The target is the omega subunit of DNA-directed RNA polymerase from an unclassified member of Candidatus Omnitrophota, or possibly one domain of it.

Target sequence: MKEDYVPLEKLLDAAGGSVYKLTVLAAKRAFQLADGEKPLIENPDEKFLDNALEEIAEKKIKIANREREEKK

The site combines a helical face, running from Lys21 to Gln32, with loops that include Glu37, Leu40 and the stretch from Lys59 to Glu67. It is rich in lysine and arginine, with nonpolar side chains such as Val24, Leu25, Ile61 and Ile63 among them. The binder is an antibody Fv.

Starting heavy and light variable domains: VH: QVQLQQSGAELMKPGASVKISCKSTGYTFTDYYMEWIKQRPGHGLEWIGEINPENGKINYNEKFKGKATFTADTSSNTAYMQLSSLTFEDSAVYYCARLEQDFLFYIIDYWGQGTSVTVSS VL: DIVMTQSPSSLSASLGGRVTITCKASQDIYINLGWYQHRPGKGPRLLIHYSRTLAPGIPSRFSGGGSGRDYSFNISNLEPEDIATYYCLQADELTTFGGGTKLEIK

Predicted structure:
């Protein structure tokens, strides 16, 4: 990330506008990267969470887009 | 332990209607959408639609609108699917399944054992 | 609607061997993909969700991967109980299944 700044607007789109959902998305992806999944970005960092956030910023992952009311 | 127990096999004639039940145990019935899935021999799995047992809201695959109708009975924790105007193409195994919402992601995590419907003249 | 193209439609393999099954989505599904096992007479069973995360109780000889439109599923050290039909499922927009892969063990 350039100077570790990633515009929040780029990140929130992937999470339906919710910082809480963004946090869960990034964490679940970071676990996959730690388990050996190949990063979807060029020049990955050594930090899995930073890589997950960059994947989100580059629109490589997002929450599922289903046409329903959310449940618990 | 989550369990979905479906009603037994049905042998039906063209033009008839059939109602399949799916009894849920081991979880809070109203917290999850109930999914309905069709499997014809040689055609794999096909999503029919779903019902929210809490408020009765239904989402259909457009292909099955008018063919399938869903209901849910919260007093018995049982979901139902009715298929109307049966044809030979409705011969299939039908599954109910629970839709887990893992906050951001949707997973069909538990399935019923299936109900075979055979339409024969 | 998202179309899932699953390959191959059938496989034959030896005990202890390894098989690979693929699914291609008609558009990006952002790793929102699951793999299911379906044995005759039983309901399908979730094996893998979110492209590669093993479901609880699923042994690590099952694995998955891929991204964008292209996804893969592997079974290593094949056992007799692996005789089944395997499906991919996308859950990004609505729900769409692949055509299935029938696995036989010779």

Each chain is numbered sequentially. Binder residues are marked heavy or light, and all others belong to the target. The structures and binding effects described here come from computation, and none is an experimental observation. Each step is compared with the reference, the best design so far, which at first is the starting antibody.

Step 1, light p.Tyr50Arg, is predicted to be neutral. The tyrosine in CDR-L2 packs against target Gln32 and hydrogen bonds to it through the backbone. Arginine gives up both interactions for a salt bridge to Glu37, while heavy Lys57 gains contact with Glu69. Gains and losses appear to balance, and the reference stands.

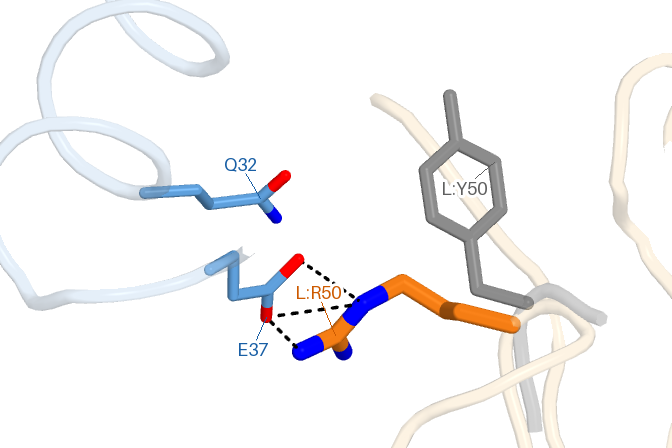
Light p.Tyr50Arg near target Gln32 and Glu37, with the old side chain gray, the new one orange and target residues blue. Only one of the repeated predictions is pictured each time, with dashes for its possible hydrogen bonds; the discussion ignores those that don't recur across predictions.

Step 2 combines heavy p.Leu99Ile + p.Phe103Trp, both in CDR-H3, and ranks level with the reference. Heavy Leu99 packs on Arg68, whereas isoleucine only grazes Arg66. Heavy Phe103 rests on Tyr20, Lys21 and Val24; tryptophan trades Tyr20 for Ile63 and forms a backbone hydrogen bond with Ala64. The rearrangement brings no net gain, and neither edit is kept.

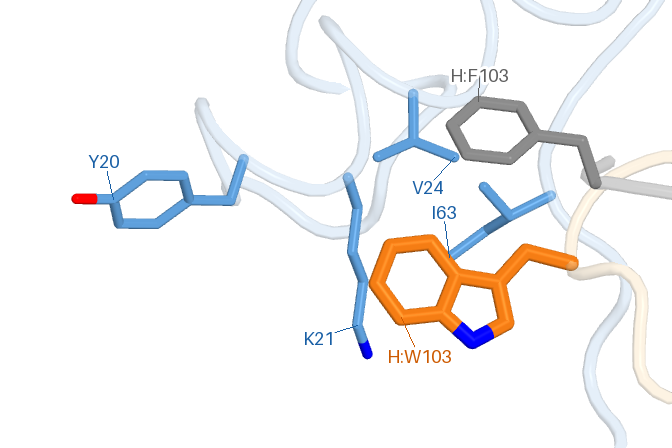
Heavy p.Phe103Trp with target Tyr20, Lys21, Val24 and Ile63.

In step 3, heavy p.Asn59Val + p.Phe103Trp is predicted to be tolerated, without advantage. Heavy Asn59 in CDR-H2 only brushes Arg68, and valine has no lasting contact. This time the tryptophan lies against Tyr20, Val24 and Glu70. Its differing placements suggest that the larger ring has no single preferred seat.

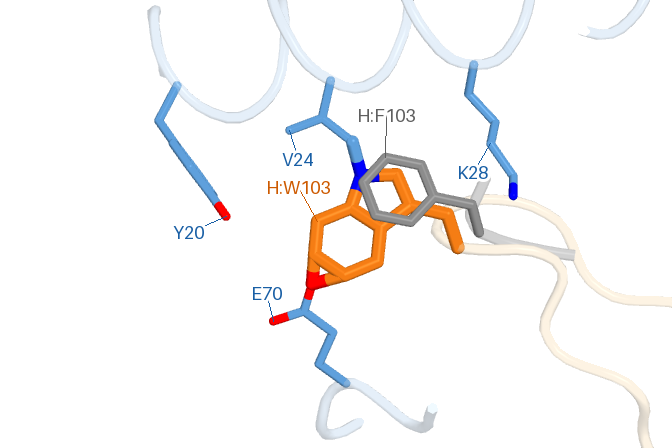
Heavy p.Phe103Trp with target Tyr20, Val24, Lys28 and Glu70.

Light p.Tyr30Phe, step 4, is predicted to be harmless but no improvement. Both rings pack from CDR-L1 against Ile61 and Lys62. Since the edit removes only a hydroxyl, the ring itself probably supplies what this position contributes. The reference retains tyrosine.

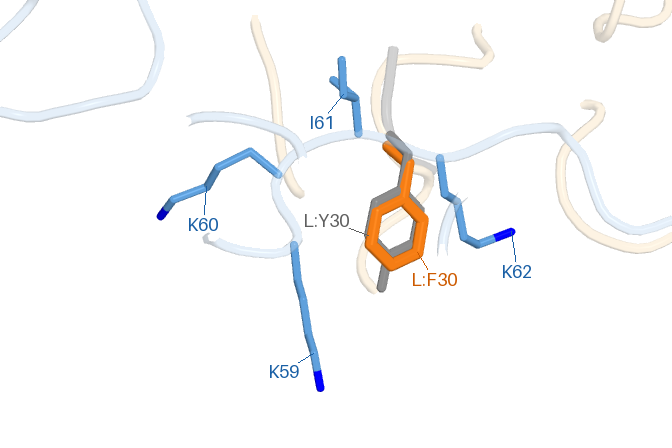
Light p.Tyr30Phe beside target Lys59, Lys60, Ile61 and Lys62.

Step 5, heavy p.Asp31Glu, is expected neither to help nor to hurt. The aspartate in CDR-H1 lies at the fringe of the interface, just reaching Lys71 and Lys72. Glutamate keeps the negative charge and adds length, but its contact with Lys71 remains marginal.

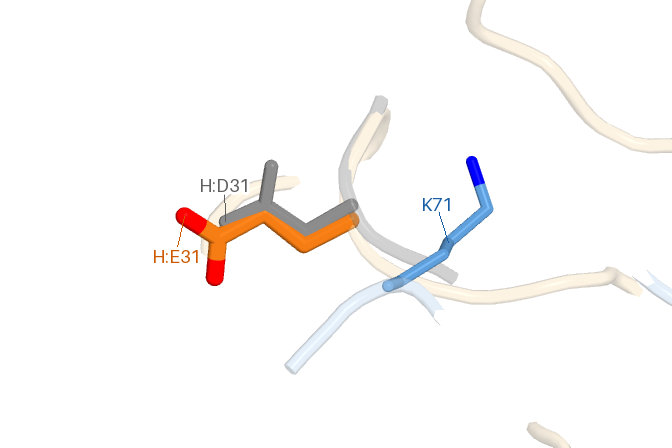
Heavy p.Asp31Glu near target Lys71.

For step 6, light p.Ile31Leu + p.Leu94Gly, the prediction is neutral. Leucine in CDR-L1 preserves the isoleucine's packing on Ile61 and adds Arg29. Glycine in CDR-L3 loses the backbone hydrogen bond that light Leu94 makes to Arg66. Elsewhere, Lys28 exchanges its salt bridge with heavy Asp102 for a hydrogen bond with light His49. These changes may offset one another, and the pair is not adopted.

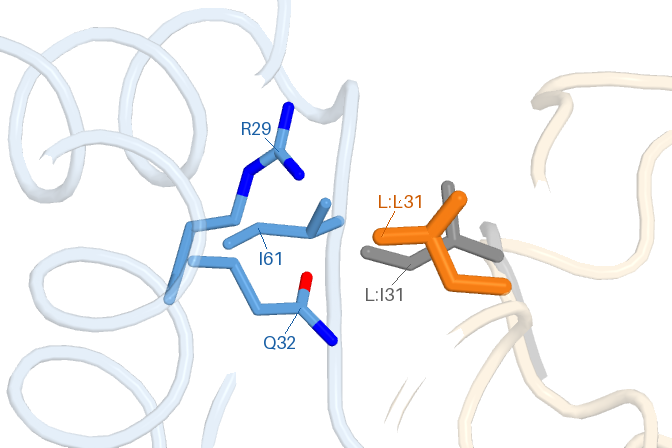
Light p.Ile31Leu with target Arg29, Gln32 and Ile61.

Step 7, heavy p.Asn59Trp + p.Asp102Tyr, is predicted to be deleterious. In the reference, heavy Asn59 scarcely meets Arg68, and heavy Asp102 in CDR-H3 pairs with Lys28. The variant cannot be placed reliably on the target, so its contacts are unknown. Loss of the acidic partner for Lys28 and crowding by the new rings are both plausible causes, although step 6 loses that salt bridge without a net penalty.

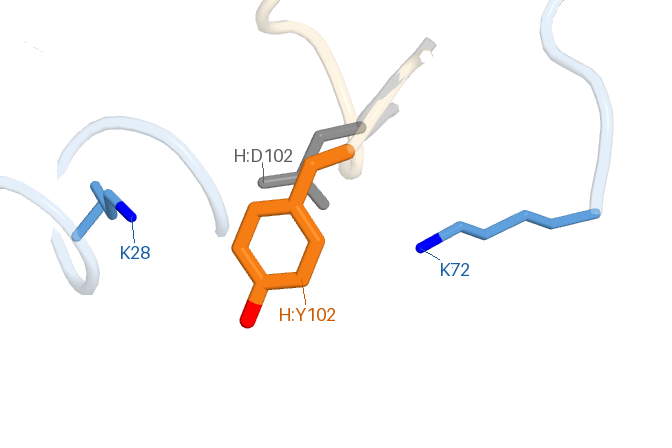
Heavy p.Asp102Tyr with target Lys28 and Lys72.

Heavy p.Asp31Trp, in step 8, is predicted to be tolerated and leaves the reference unchanged. The faint contacts with Lys71 and Lys72 disappear, and tryptophan finds no steady partner. With glutamate also neutral here, the position seems too peripheral for charge or size to matter much.

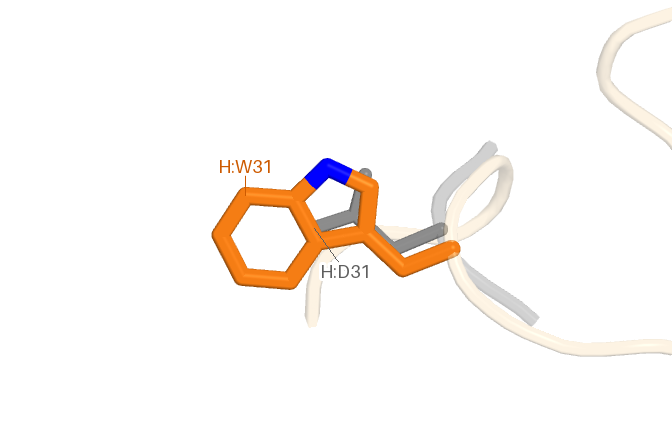
Heavy p.Asp31Trp, with no target residue close enough to be drawn.

Step 9, heavy p.Glu50Pro, ranks about the same as the reference. The glutamate in CDR-H2 packs on Arg68 and forms a salt bridge with it, while proline hardly reaches it. The contacts do not explain why this loss costs so little, but the result warns against assuming that every modelled salt bridge is essential. Glutamate stays.

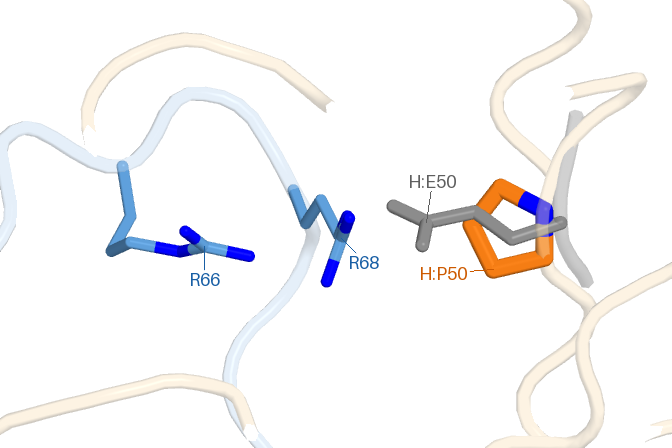
Heavy p.Glu50Pro near target Arg66 and Arg68.

In step 10, heavy p.Asn52Gln + light p.Tyr30Trp is expected to hurt. Heavy Asn52 in CDR-H2 hydrogen bonds to Lys71, and light Tyr30 packs on Ile61 and Lys62. Both replacements retain the general chemistry while enlarging the side chain, and no dependable pose emerges. Poor fit is a possible cause, but the blame cannot be assigned to either edit.

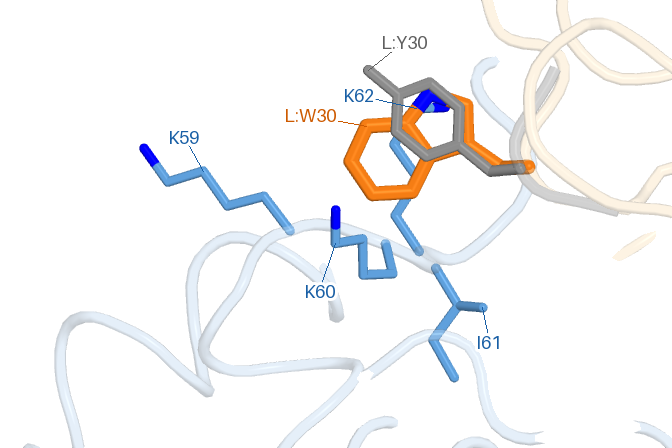
Light p.Tyr30Trp, laid onto the reference pose, beside target Lys59, Lys60, Ile61 and Lys62.

Step 11, heavy p.Phe103Ile + p.Tyr106Leu, is predicted to be beneficial. Both edits replace a CDR-H3 ring with a branched aliphatic side chain. Heavy Ile103 leaves Tyr20, keeps Lys21 and Val24, and reaches Leu25, Lys28 and Ile63, with a backbone hydrogen bond to Ala64. Heavy Leu104 gives up its contact with Leu25. Heavy Leu106 retains the tyrosine's packing on Ala64 but not on Arg66.

The compact isoleucine may settle better than a ring among the nonpolar residues and lysine stems. Tryptophan also reaches Ile63 and Ala64 in step 2, so those contacts alone seem insufficient. Credit belongs to the pair of edits, and this variant becomes the reference.

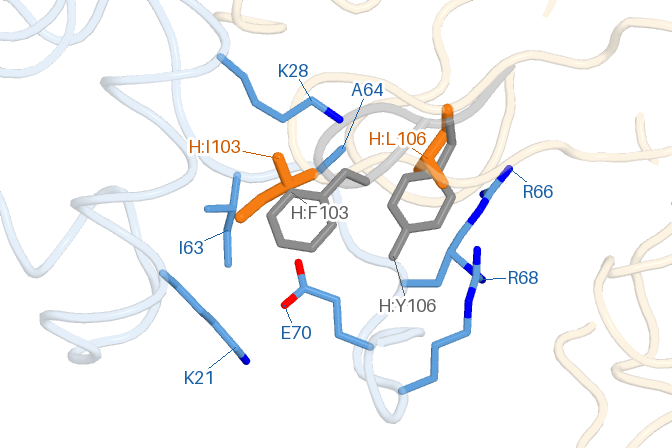
Heavy p.Phe103Ile + p.Tyr106Leu with target Lys21, Lys28, Ile63, Ala64 and Arg66.

Step 12, light p.Ile31Leu on its own, is predicted to be neutral. In the new reference, the isoleucine packs on Leu40 and Ile61; leucine holds only Leu40. Meanwhile, heavy Tyr33 moves from Arg68 to Arg66, and heavy Glu50 loses its salt bridge to Arg68. Either aliphatic side chain seems adequate at this nonpolar spot, and isoleucine remains.

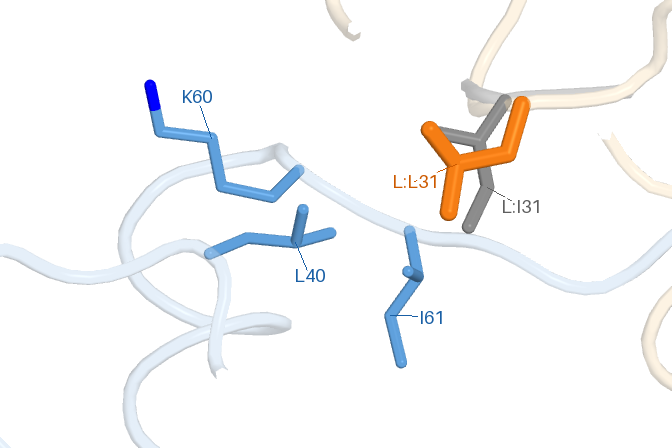
Light p.Ile31Leu with target Leu40, Lys60 and Ile61.

Light p.Tyr30Arg, step 13, is predicted to be harmful. The tyrosine now lies along Lys59, Lys60, Ile61 and Lys62. Arginine covers the same stretch and adds a salt bridge to Glu69, but it brings a positive charge close to Lys62. Repulsion, together with loss of the aromatic ring, probably outweighs the new ion pair. The edit is discarded.

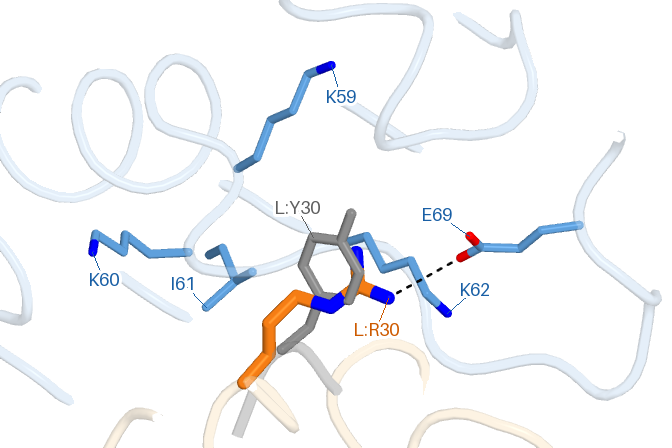
Light p.Tyr30Arg with target Lys59, Lys60, Ile61, Lys62 and Glu69.

Step 14, light p.Asn32Gln, ranks better and is carried forward as the reference. The asparagine in CDR-L1 only skims Ala64, and the longer glutamine lightly touches Lys62 as well. Heavy Tyr33 and heavy Leu99 now pack on Arg66, while contacts with Arg68 are lost. Much the same rearrangement accompanies the neutral step 12, and part of it the harmful step 13, so the contacts do not clearly explain the gain.

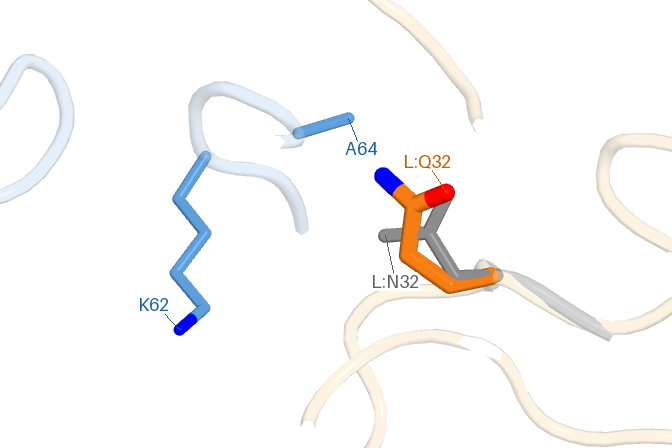
Light p.Asn32Gln near target Lys62 and Ala64.

In step 15, light p.Tyr30Ser is predicted to be strongly damaging. Tyrosine spans Lys59 through Lys62, whereas serine meets only Lys62. Serine keeps a hydroxyl without the ring, the converse of the tolerated phenylalanine. Together, these edits suggest that a broad, uncharged surface is what suits this loop. Tyrosine is retained.

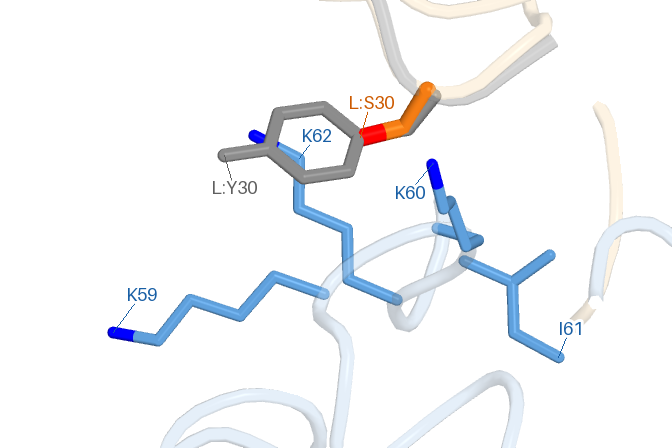
Light p.Tyr30Ser beside target Lys59, Lys60, Ile61 and Lys62.

Step 16, heavy p.Gln101Asp + p.Leu106Tyr, ranks far worse. Heavy Gln101 in CDR-H3 hydrogen bonds to the backbone of Arg66; the shorter aspartate loses this bond and only grazes Glu69 and Lys71. The restored tyrosine packs on Ala64 and Arg68, where leucine packs on Ala64 and Arg66. The pose shifts, taking heavy Leu99 off Arg66 and heavy Ile103 off Leu25 and Lys28. That disruption probably accounts for the decline, though either edit could cause it. Neither is kept.

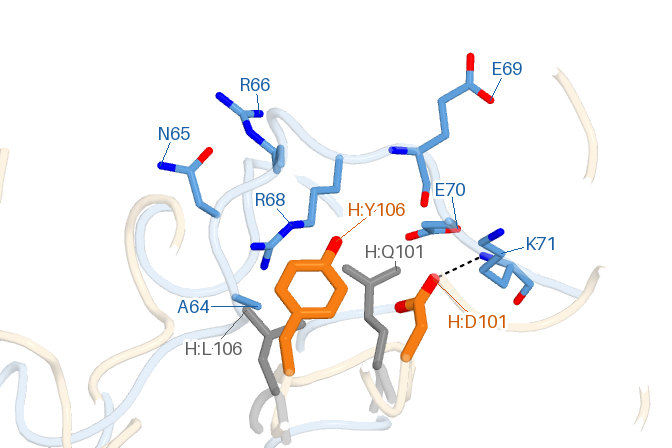
Heavy p.Gln101Asp + p.Leu106Tyr with target Ala64, Arg66, Arg68, Glu69 and Lys71.

The best design overall is that of step 14, carrying heavy p.Phe103Ile + p.Tyr106Leu and light p.Asn32Gln. It ranks far better than the starting antibody, and its interface is predicted with moderate confidence.

Final heavy and light variable domains: VH: QVQLQQSGAELMKPGASVKISCKSTGYTFTDYYMEWIKQRPGHGLEWIGEINPENGKINYNEKFKGKATFTADTSSNTAYMQLSSLTFEDSAVYYCARLEQDILFLIIDYWGQGTSVTVSS VL: DIVMTQSPSSLSASLGGRVTITCKASQDIYIQLGWYQHRPGKGPRLLIHYSRTLAPGIPSRFSGGGSGRDYSFNISNLEPEDIATYYCLQADELTTFGGGTKLEIK

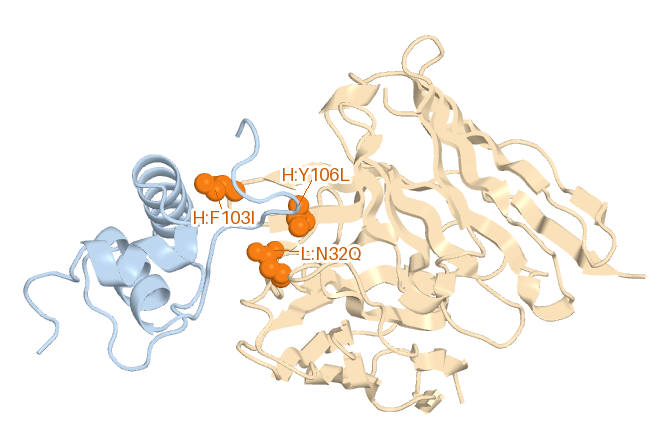
The final complex, with the target pale blue, the binder pale orange and side chains that differ from the start shown as orange spheres.

For this target, the predictions favor aliphatic side chains in CDR-H3. Heavy Ile103 sits among Lys21, Val24, Leu25, Lys28 and Ile63, paired with heavy Leu106 against Ala64 and Arg66. On the loop from Lys59 to Lys62, they favor tyrosine or phenylalanine at light position 30, an aliphatic residue at light 31 and glutamine at light 32.

Arg66 is the hub of the modelled interface. Heavy Tyr33 and heavy Leu99 pack on it, heavy Glu50 pairs with its charge, and heavy Gln101, light Leu94 and light Thr95 hydrogen bond with it. Heavy Asp102 and light Asp92 supply acidic partners for Lys28 and Lys62, although no step shows an individual salt bridge to be essential.

The predictions argue against a small or positively charged residue at light 30, and against combining aspartate at heavy 101 with tyrosine at heavy 106. Added bulk brings no predicted gain in the steps that introduce tryptophan, and the paired enlargements at heavy 59 and 102, or at heavy 52 and light 30, are best avoided.